Client: How does an antibody grip a mostly helical site where aromatic and aliphatic side chains lie among polar and charged ones? It has to cover the greasy surface without leaving buried polar groups unpaired. The target is a MerR family transcriptional regulator from Bacilli, possibly a single domain of it.

Target sequence: MHILSSGEIAQLFQISKYKIRHYIDEGILVPKRNPENGYYYFEETDIYRLYQIILFRKIGFSIQEIKESLLGEKVTTILE

Starting antibody Fv: VH: EVQLQESGPSLVKPSQTLSLTCSVTGDLFSSILVSWIRKFPGNKLEYMGYIFGTGFTNYHPSLKSRISITRDTSKNQYYLQLNSVTTEDTATYYCASGGPVVWGAGTTVTVSS VL: DIVLTQSPATLSVTPGDSVSLSCRASQSVGSNLHWYQQKSHESPRLLIKYASMRASGIPSRFSGSGSGTDFTLSINSVETEDFGMYFCQQSYTLLATFGGGTKLEIK

In silico complex, binder last:
Amino acid sequence: MHILSSGEIAQLFQISKYKIRHYIDEGILVPKRNPENGYYYFEETDIYRLYQIILFRKIGFSIQEIKESLLGEKVTTILE
Amino acid sequence: EVQLQESGPSLVKPSQTLSLTCSVTGDLFSSILVSWIRKFPGNKLEYMGYIFGTGFTNYHPSLKSRISITRDTSKNQYYLQLNSVTTEDTATYYCASGGPVVWGAGTTVTVSS
Amino acid sequence: DIVLTQSPATLSVTPGDSVSLSCRASQSVGSNLHWYQQKSHESPRLLIKYASMRASGIPSRFSGSGSGTDFTLSINSVETEDFGMYFCQQSYTLLATFGGGTKLEIK
């Protein structure tokens, strides 16, 4: 399976869908949306990104520190 | 803590399939992403490919035609198959857990007539 | 493909010397660059993760710096157990790549 729903990615990482939504709202996880139903879907690069985010959170990084260190603000720039 | 151990034959003949097993112990987060890496006799490392906990895989482009990485979730084991081997596939093979990258001890495979 | 170029290929030093090893990426990897030590007949040992963070149990004489394309591993006061191979690895892409390595050997 190449694409996951929010529920499926939450189950894979054993975290709540609420935490997935939090990372999306903070801009550190940027999944695509299905234009017909508005649901987020997660590709392999999004799964890898979430893996990296959780790892940084485990070692004590804040959301802002993750934006600066791991992502380099590149994802935010792309969304402009 | 995550620990990984590779097992399989140490000698494989050219044109045969190399089959290796990686046994993983530790928490589930550390096994969401498992990779296979090999080290050639010149100490050059090659990242062969990965498998996610979903079963999704991707492979180094040079290996795509002959590599397969699979998983048995009930045993927490990960498998490498490399078809049609040649002497150039002689290497030490490692499995590794995602992050931080934790490596198995490695298993040396010689491809020889 | 992101190519990692390590230099020099070999460093010959006396215990107690301080050294720096270079890793250059063909494109920016942000801070997604890791350093490993590999001694003969051993698995790679993670030294520095994410450019500058020492992995658990790594002595403070090891440090990492850099971001983007240019990265440095520094060893202050090399000890006899430090001789061996050193590799960098990028994790910016899903299919990671490795540098060619630097051999640290006794002079």
């Amino acid at each position: 399976m190449h694409i996951l729903s929010s529920g499926e990615i939450a189950q894979l990482f054993q975290i709540s869908k609420y935490k997935i939504r939090h990372y999306i709202d903070e801009g550190i996880l940027v999944p695509k949306r299905n234009p017909e139903n508005g649901y987020y879907y997660f590709e392999e690069t999004d799964i890898y990104r979430l893996y990296q985010i959780i790892l940084f959170r485990k070692i004590g990084f804040s959301i802002q520190e993750i934006k600066e260190s791991l992502l380099g603000e590149k994802v935010t720039t792309i969304l402009e | 803590e995550v620990q990984l151990q590779e097992s399989g034959p140490s000698l494989v003949k050219p044109s045969q399939t190399l089959s290796l097993t990686c046994s993983v112990t530790g928490d589930l987060f550390s096994s969401i992403l498992v990779s296979w890496i090999r080290k050639f006799p010149g100490n050059k490392l090659e990242y062969m490919g990965y498998i996610f906990g979903t079963g999704f895989t991707n492979y180094h482009p040079s290996l795509k035609s002959r590599i397969s990485i699979t998983r048995d979730t009930s045993k927490n084991q990960y498998y490498l198959q490399l078809n049609s081997v040649t002497t150039e596939d002689t290497a030490t093979y490692y499995c590794a857990s995602g992050g931080p990258v934790v490596w198995g001890a490695g298993t040396t495979v010689t491809v020889s007539s | 493909d992101i190519v990692l170029t390590q230099s020099p290929a070999t460093l010959s030093v006396t215990p107690g010397d301080s050294v720096s090893l270079s890793c250059r990426a063909s494109q920016s990897v942000g801070s997604n660059l890791h350093w490993y030590q590999q001694k003969s007949h051993e698995s790679p040992r993670l030294l520095i993760k994410y450019a500058s963070m020492r992995a658990s149990g790594i002595p403070s004489r090891f440090s990492g710096s850099g971001s983007g394309t240019d990265f440095t591993l520094s060893i202050n006061s090399v000890e006899t157990e430090d001789f061996g191979m050193y590799f960098c690895q990028q994790s910016y892409t899903l299919l990671a790549t490795f540098g060619g390595g630097t051999k640290l050997e006794i002079k």

Consultant: Every structure and binding effect here comes from a model's predictions, not from measurement. H: and L: mark the binder's heavy and light chains, and residues without a prefix, such as H2 or L12, are the target's. Numbering is sequential along each chain. The parent is the best design so far.

Client: What does H:G99->R/L:N32->S do?

Consultant: It is predicted to diminish binding sharply. In the parent, H:G99 in CDR-H3 grazes Y51 and L55, and L:N32 in CDR-L1 hydrogen-bonds to Q52. The variant cannot be placed reliably. Arginine may crowd the helix, and serine may fall short of Q52, but the trial cannot separate these effects.

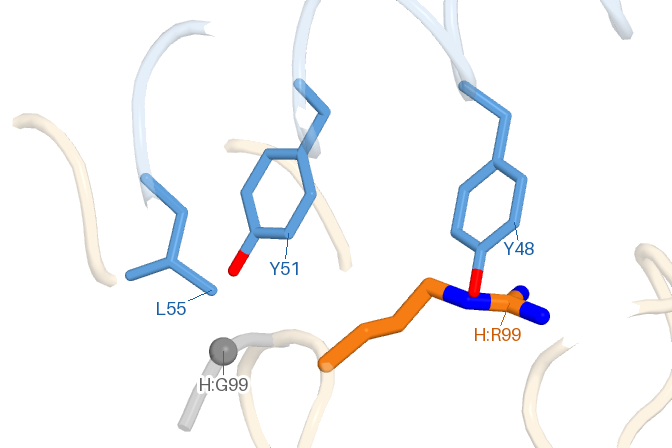
H:G99->R laid onto the parent's pose near Y48, Y51 and L55, with the old side chain gray, the new one orange and target residues blue. The close-ups each come from a single predicted structure, whose polar contacts are dashed; the text goes by what most predictions agree on, which may be fewer bonds.

Client: And H:F29->I/H:I32->G, both in CDR-H1?

Consultant: The pair is computed to be unfavorable. H:F29 lies against F13, Y51, I54, L55 and K58, whereas isoleucine here keeps only L55 and K58. H:I32 gives up F13 on becoming glycine. H:S31 and H:F52 pick up F13, apparently without making up for the lost hydrophobic bulk.

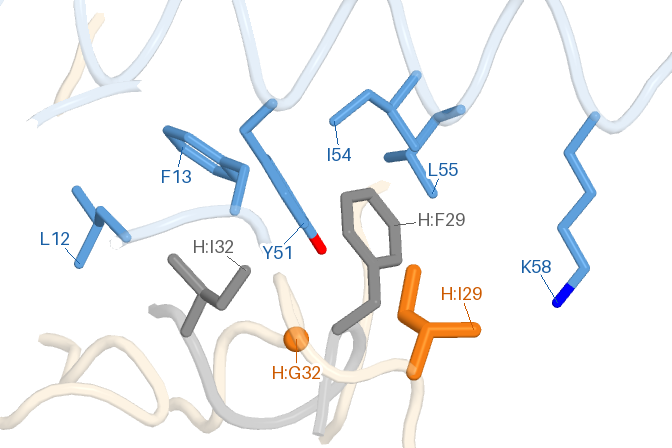
H:F29->I/H:I32->G with F13, Y51, I54, L55 and K58.

Client: What about H:I32->F?

Consultant: Predicted binding is essentially unchanged. The ring keeps F13 and adds L12 and Y51, while L:S31 gains a backbone hydrogen bond with S69. There seems to be room for a larger residue, but the extra contacts bring no clear benefit, and the parent stays.

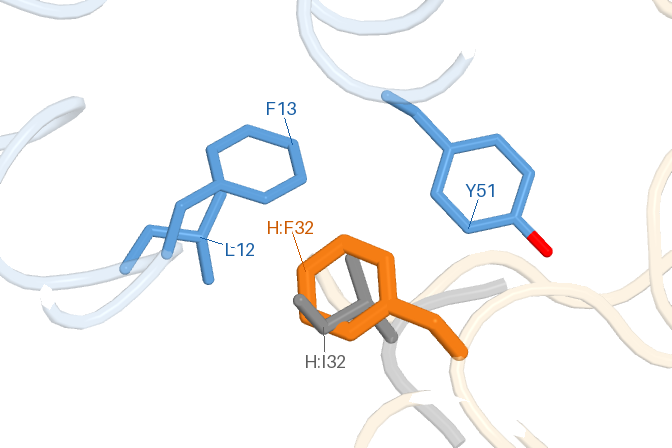
H:I32->F beside L12, F13 and Y51.

Client: How does H:P100->F/L:Y50->W fare?

Consultant: It is predicted to destabilize the complex severely. H:P100 has no consistent target contact, while L:Y50 in CDR-L2 rests on L55 and F56. No dependable arrangement emerges for the variant. Tryptophan could be too large for that patch, or losing proline could reshape CDR-H3.

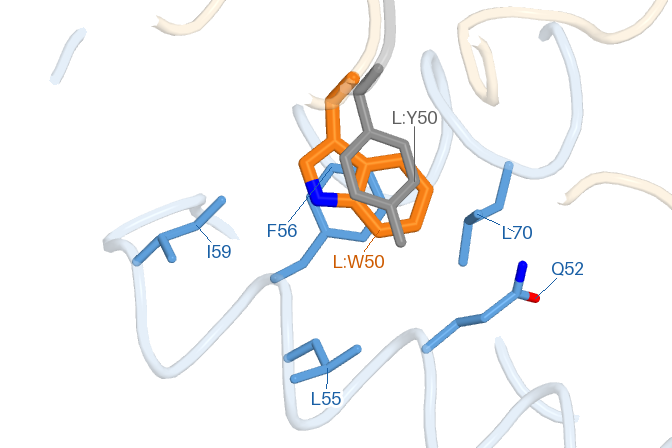
L:Y50->W with Q52, L55, F56 and I59.

Client: Suppose the swaps are H:I32->G/H:F56->R.

Consultant: Together they are expected to reduce affinity greatly. In the parent, H:I32 meets F13, and H:F56 in CDR-H2 covers H2 and E44. The variant's placement is too uncertain to read, though giving up hydrophobic side chains in both loops is a plausible cost.

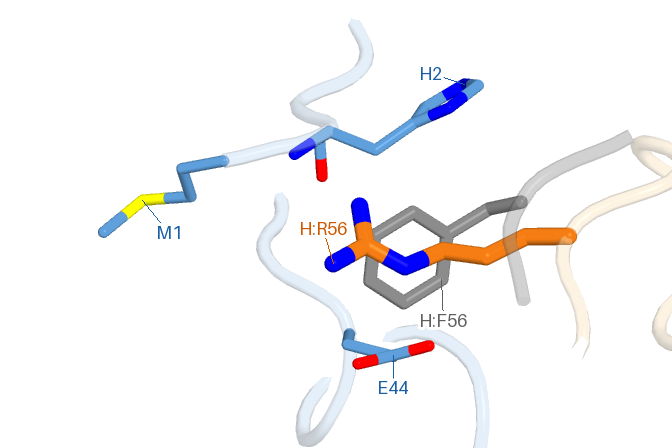
H:F56->R near M1, H2 and E44.

Client: What happens with L:Y92->L/L:L94->P in CDR-L3?

Consultant: This trial is predicted to boost binding, and it becomes the parent. L:Y92 only skims Y48, whereas the leucine touches L70 and its backbone hydrogen-bonds to Q52. L:P94 keeps the old leucine's Y48 contact but drops E44 and T45. Hydrogen bonds also appear from L:N32 to the backbone of S69, and from the L:T93 backbone to Y48. Proline restricts a backbone, so the loop may present its polar groups better, though neither swap can be credited alone.

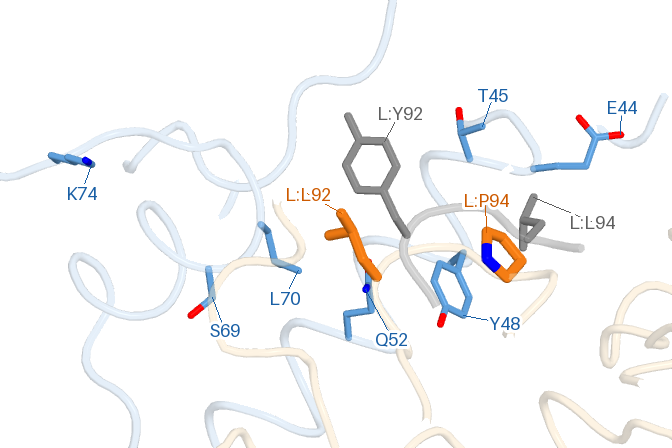
L:Y92->L/L:L94->P with E44, T45, Y48, Q52, S69 and L70.

Client: On that parent, what does H:F56->R do by itself?

Consultant: It is disfavored by the calculation. Arginine keeps the contacts with H2 and E44 and even forms a salt bridge to E44, but H:F29 loses K58 and L:L92 loses L70. Pairing charges means stripping water from them, and the bridge may not repay that cost or the loss of the ring.

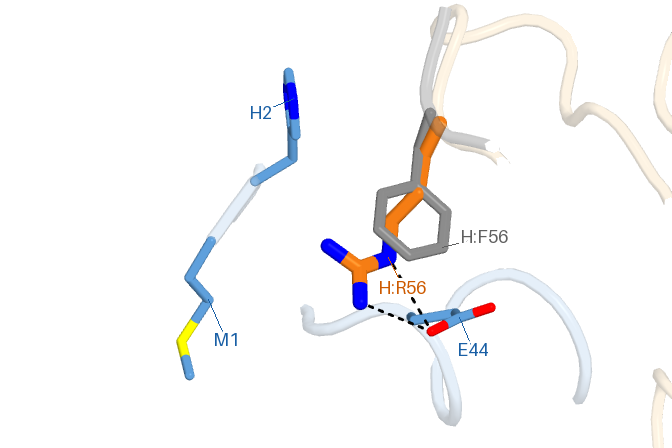
H:F56->R alongside M1, H2 and E44.

Client: And H:D27->T/H:G53->F?

Consultant: That combination is computed to be highly unfavorable. H:D27 has no regular partner on the target, and H:G53 just brushes L12. With no trustworthy pose for the variant, I can only suggest that phenylalanine lacks room, or that CDR-H2 needs the backbone angles glycine allows.

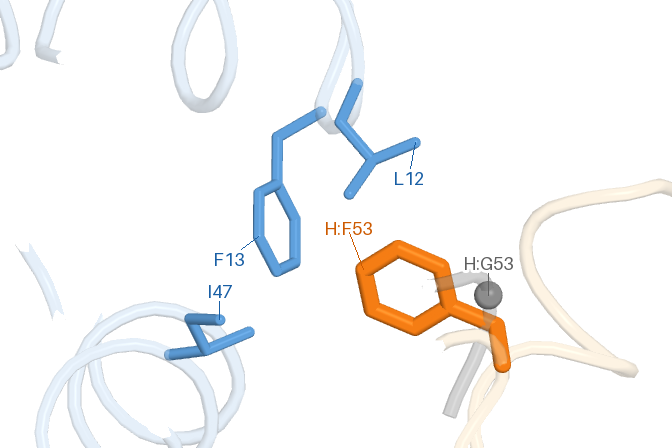
H:G53->F near L12, F13 and I47.

Client: How about H:T54->S/L:Y50->L?

Consultant: A large reduction in affinity is expected. In this parent, H:T54 contacts L4 and L12, and L:Y50 lies against F56 and I59. The new contacts cannot be assigned with confidence. Serine lacks threonine's methyl group and leucine lacks tyrosine's flat face, so either could loosen the hydrophobic fit.

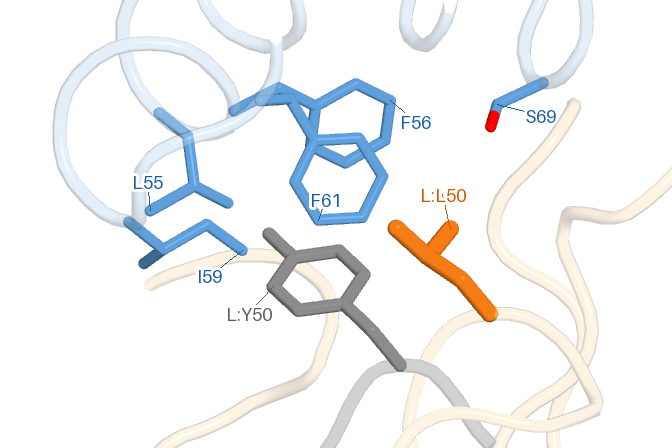
L:Y50->L with L55, F56, I59 and F61.

Client: What if the pair is H:L28->F/H:T54->S?

Consultant: The calculation is about neutral, so neither is kept. H:F28 adds F13 to the leucine's Q14 contact, H:S54 holds L12 but loses L4, and H:F29 slips off Y51 and L55. Since serine is tolerated here, L:Y50->L is the likelier cause of the previous trial's drop.

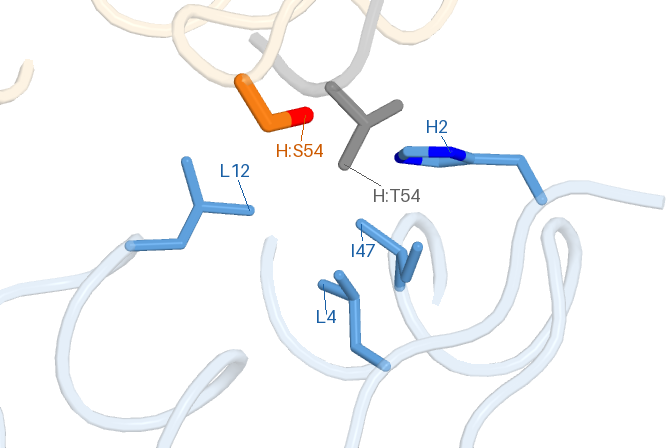
H:T54->S among H2, L4, L12 and I47.

Client: What comes of H:L28->I/H:F29->G?

Consultant: It is predicted to diminish binding. Neither position holds on to the target, so H:L28's contact with Q14 and H:F29's whole hydrophobic patch go. H:I32 also leaves F13, and the H:G98 backbone loses its hydrogen bond to Y51. Removing the ring probably matters most, although that swap is not isolated.

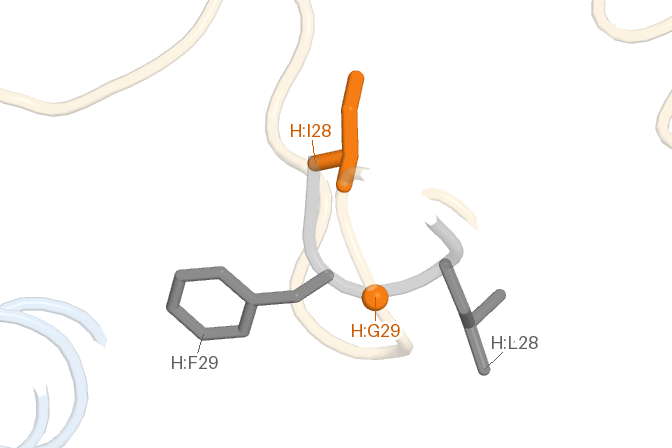
H:L28->I/H:F29->G, with the old binder laid onto the new pose and no target residue close enough to draw.

Client: And H:G99->D/L:N32->Y?

Consultant: The calculation strongly disfavors it. Aspartate sits loosely by Y48, Y51 and L55, with no positive partner among them. Tyrosine contacts F56, S69 and L70 but lacks the asparagine's hydrogen bond to the S69 backbone. The bonds from H:G98 to Y51 and L:S31 to S69 vanish too, as does H:F29's contact with F13. An unpaired charge and broken hydrogen bonds could both contribute.

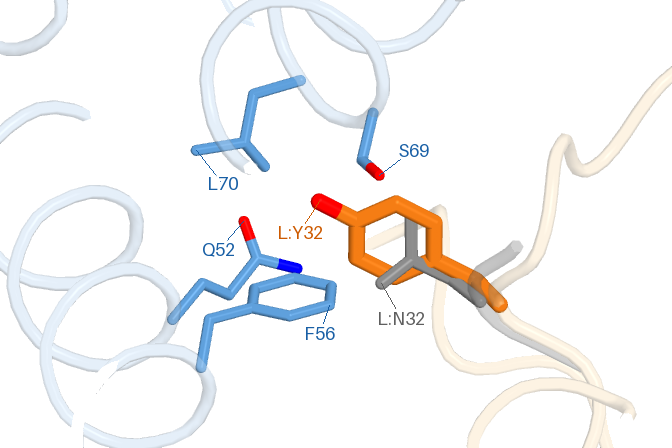
L:N32->Y with Q52, F56, S69 and L70.

Client: What does H:F29->I do alone?

Consultant: Expected affinity hardly moves, and the parent stays. Isoleucine retains F13, Y51 and I54 while releasing L55 and K58. H:D27 now forms a salt bridge with K58, and H:L28 reaches F13. A branched hydrophobic residue seems sufficient, which casts suspicion on the glycine in H:F29->I/H:I32->G, although that trial has a different parent.

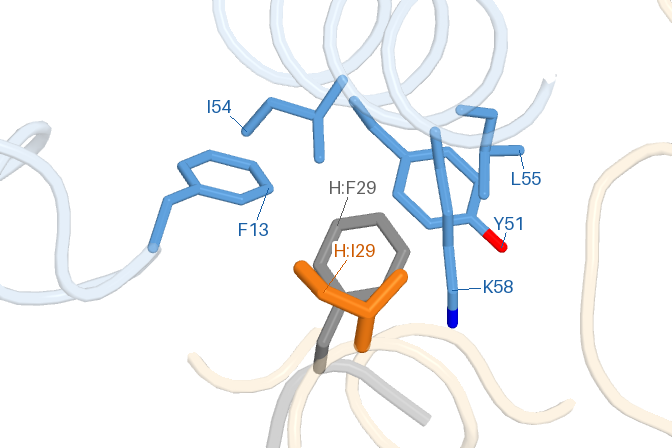
H:F29->I beside F13, Y51, I54, L55 and K58.

Client: How does H:P100->K/L:N32->E turn out?

Consultant: It is predicted to destabilize the complex greatly. The parent's H:P100 makes no lasting contact, while L:N32 touches F56 and bonds to the S69 backbone. The variant has no credible pose. Glutamate cannot donate a hydrogen bond as asparagine can, and lysine may disturb CDR-H3, but both explanations are conjecture.

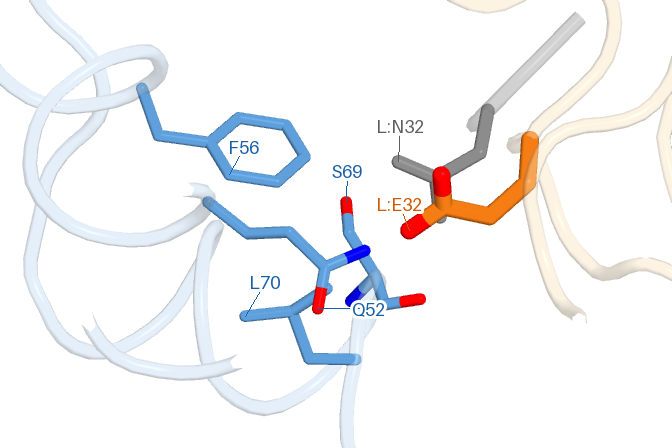
L:N32->E laid onto the parent's pose near Q52, F56, S69 and L70.

Client: What about H:F52->L in CDR-H2?

Consultant: This swap is expected to enhance affinity and is carried forward. Phenylalanine lies on I47 and Y48, whereas leucine contacts E44 and I47. Elsewhere, L:L92 loses L70. The smaller hydrophobic side chain may fit this helix more comfortably, though the contacts alone do not explain the gain.

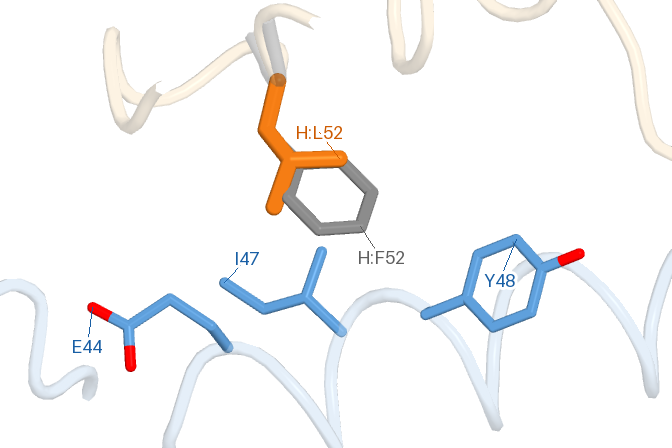
H:F52->L with E44, I47 and Y48.

Client: And L:T93->L?

Consultant: It makes no appreciable difference to predicted binding and is not kept. Threonine and leucine both make only glancing contact with Y48, which suggests that this side chain contributes little to the interface.

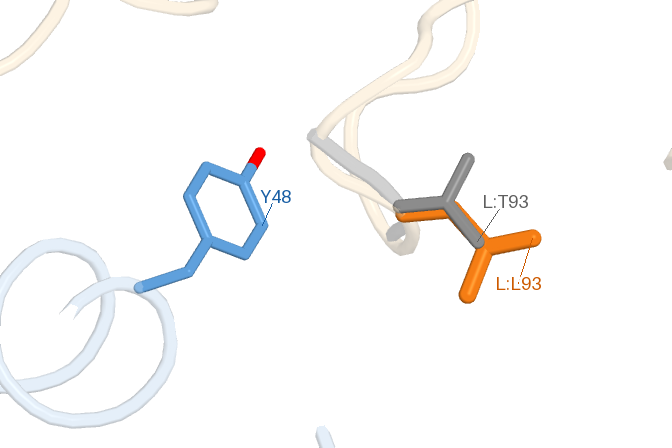
L:T93->L near Y48.

Client: What does L:P94->I do next door?

Consultant: The computed result is level with the parent, so proline stays. Isoleucine meets Y48 as proline does, although the hydrogen bonds from H:G98 to Y51 and L:S31 to S69 drop out. Proline's rigidity therefore seems dispensable in this parent.

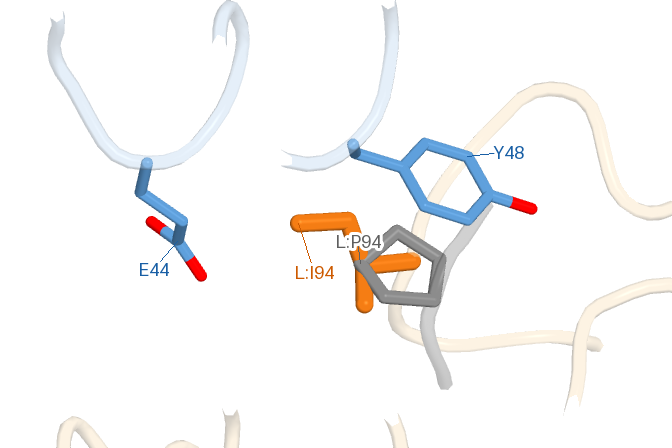
L:P94->I with E44 and Y48.

Client: How does H:L28->A/H:S97->P fare?

Consultant: The pair is predicted to stabilize the complex and gives a new parent. Alanine keeps the leucine's contact with Q14, and proline, like serine, only grazes Y51. The contacts do not account for the improvement. Proline might steady CDR-H3 beside H:G98, or alanine might remove unneeded bulk.

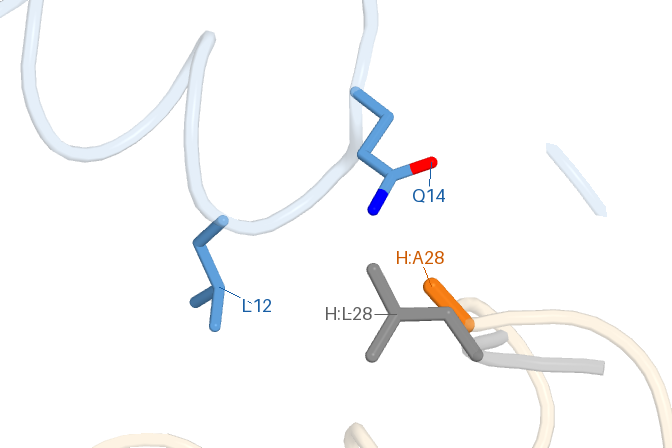
H:L28->A near L12 and Q14.

Client: Which design comes out best overall?

Consultant: The one carrying H:L28->A/H:F52->L/H:S97->P/L:Y92->L/L:L94->P, which the calculation strongly favors over the start and models with a confident interface.

Its sequence: VH: EVQLQESGPSLVKPSQTLSLTCSVTGDAFSSILVSWIRKFPGNKLEYMGYILGTGFTNYHPSLKSRISITRDTSKNQYYLQLNSVTTEDTATYYCAPGGPVVWGAGTTVTVSS VL: DIVLTQSPATLSVTPGDSVSLSCRASQSVGSNLHWYQQKSHESPRLLIKYASMRASGIPSRFSGSGSGTDFTLSINSVETEDFGMYFCQQSLTPLATFGGGTKLEIK

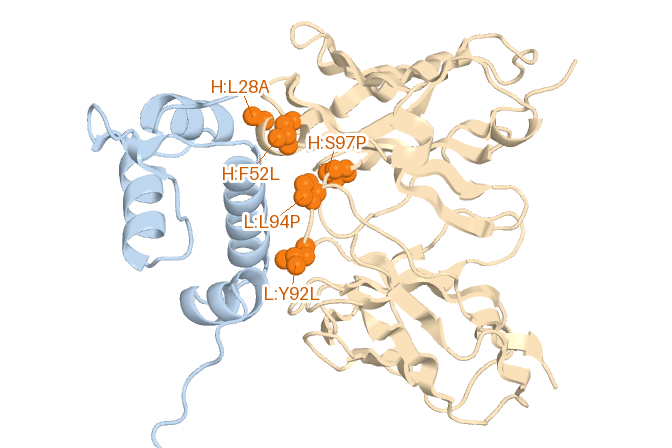
The whole final complex, with the target pale blue, the binder pale orange and side chains that differ from the start as orange spheres.

Client: So what does this target want from a binder?

Consultant: The predictions favor hydrophobic cover of moderate size. On the patch around F13 and Y51, that means phenylalanine or isoleucine at both H:29 and H:32, with H:L33 spanning Y48 and Y51. Leucine is preferred to phenylalanine at H:52, against E44 and I47, and phenylalanine to arginine at H:56, over H2 and E44. L:Y50 and L:M53 cover the F56, I59 and F61 patch, and proline or isoleucine serves at L:94 against Y48.

The favored design also pairs the site's polar groups, largely through its backbone: H:G98 with Y51, H:T54 with H2, L:S91 with Y48 and Q52, and L:L92 with Q52. The small polar residues L:S31 and L:N32 bond to S69.

The predictions argue against cutting H:29 or H:32 down to glycine, adding bulk or charge at H:G53 or H:G99, and replacing L:N32, L:Y50 or H:P100, though those warnings all rest on paired swaps. Extra contacts or a new salt bridge do not by themselves improve computed binding. What the predictions favor is side chains that fit the hydrophobic patches, with hydrogen bond partners for the polar groups between them.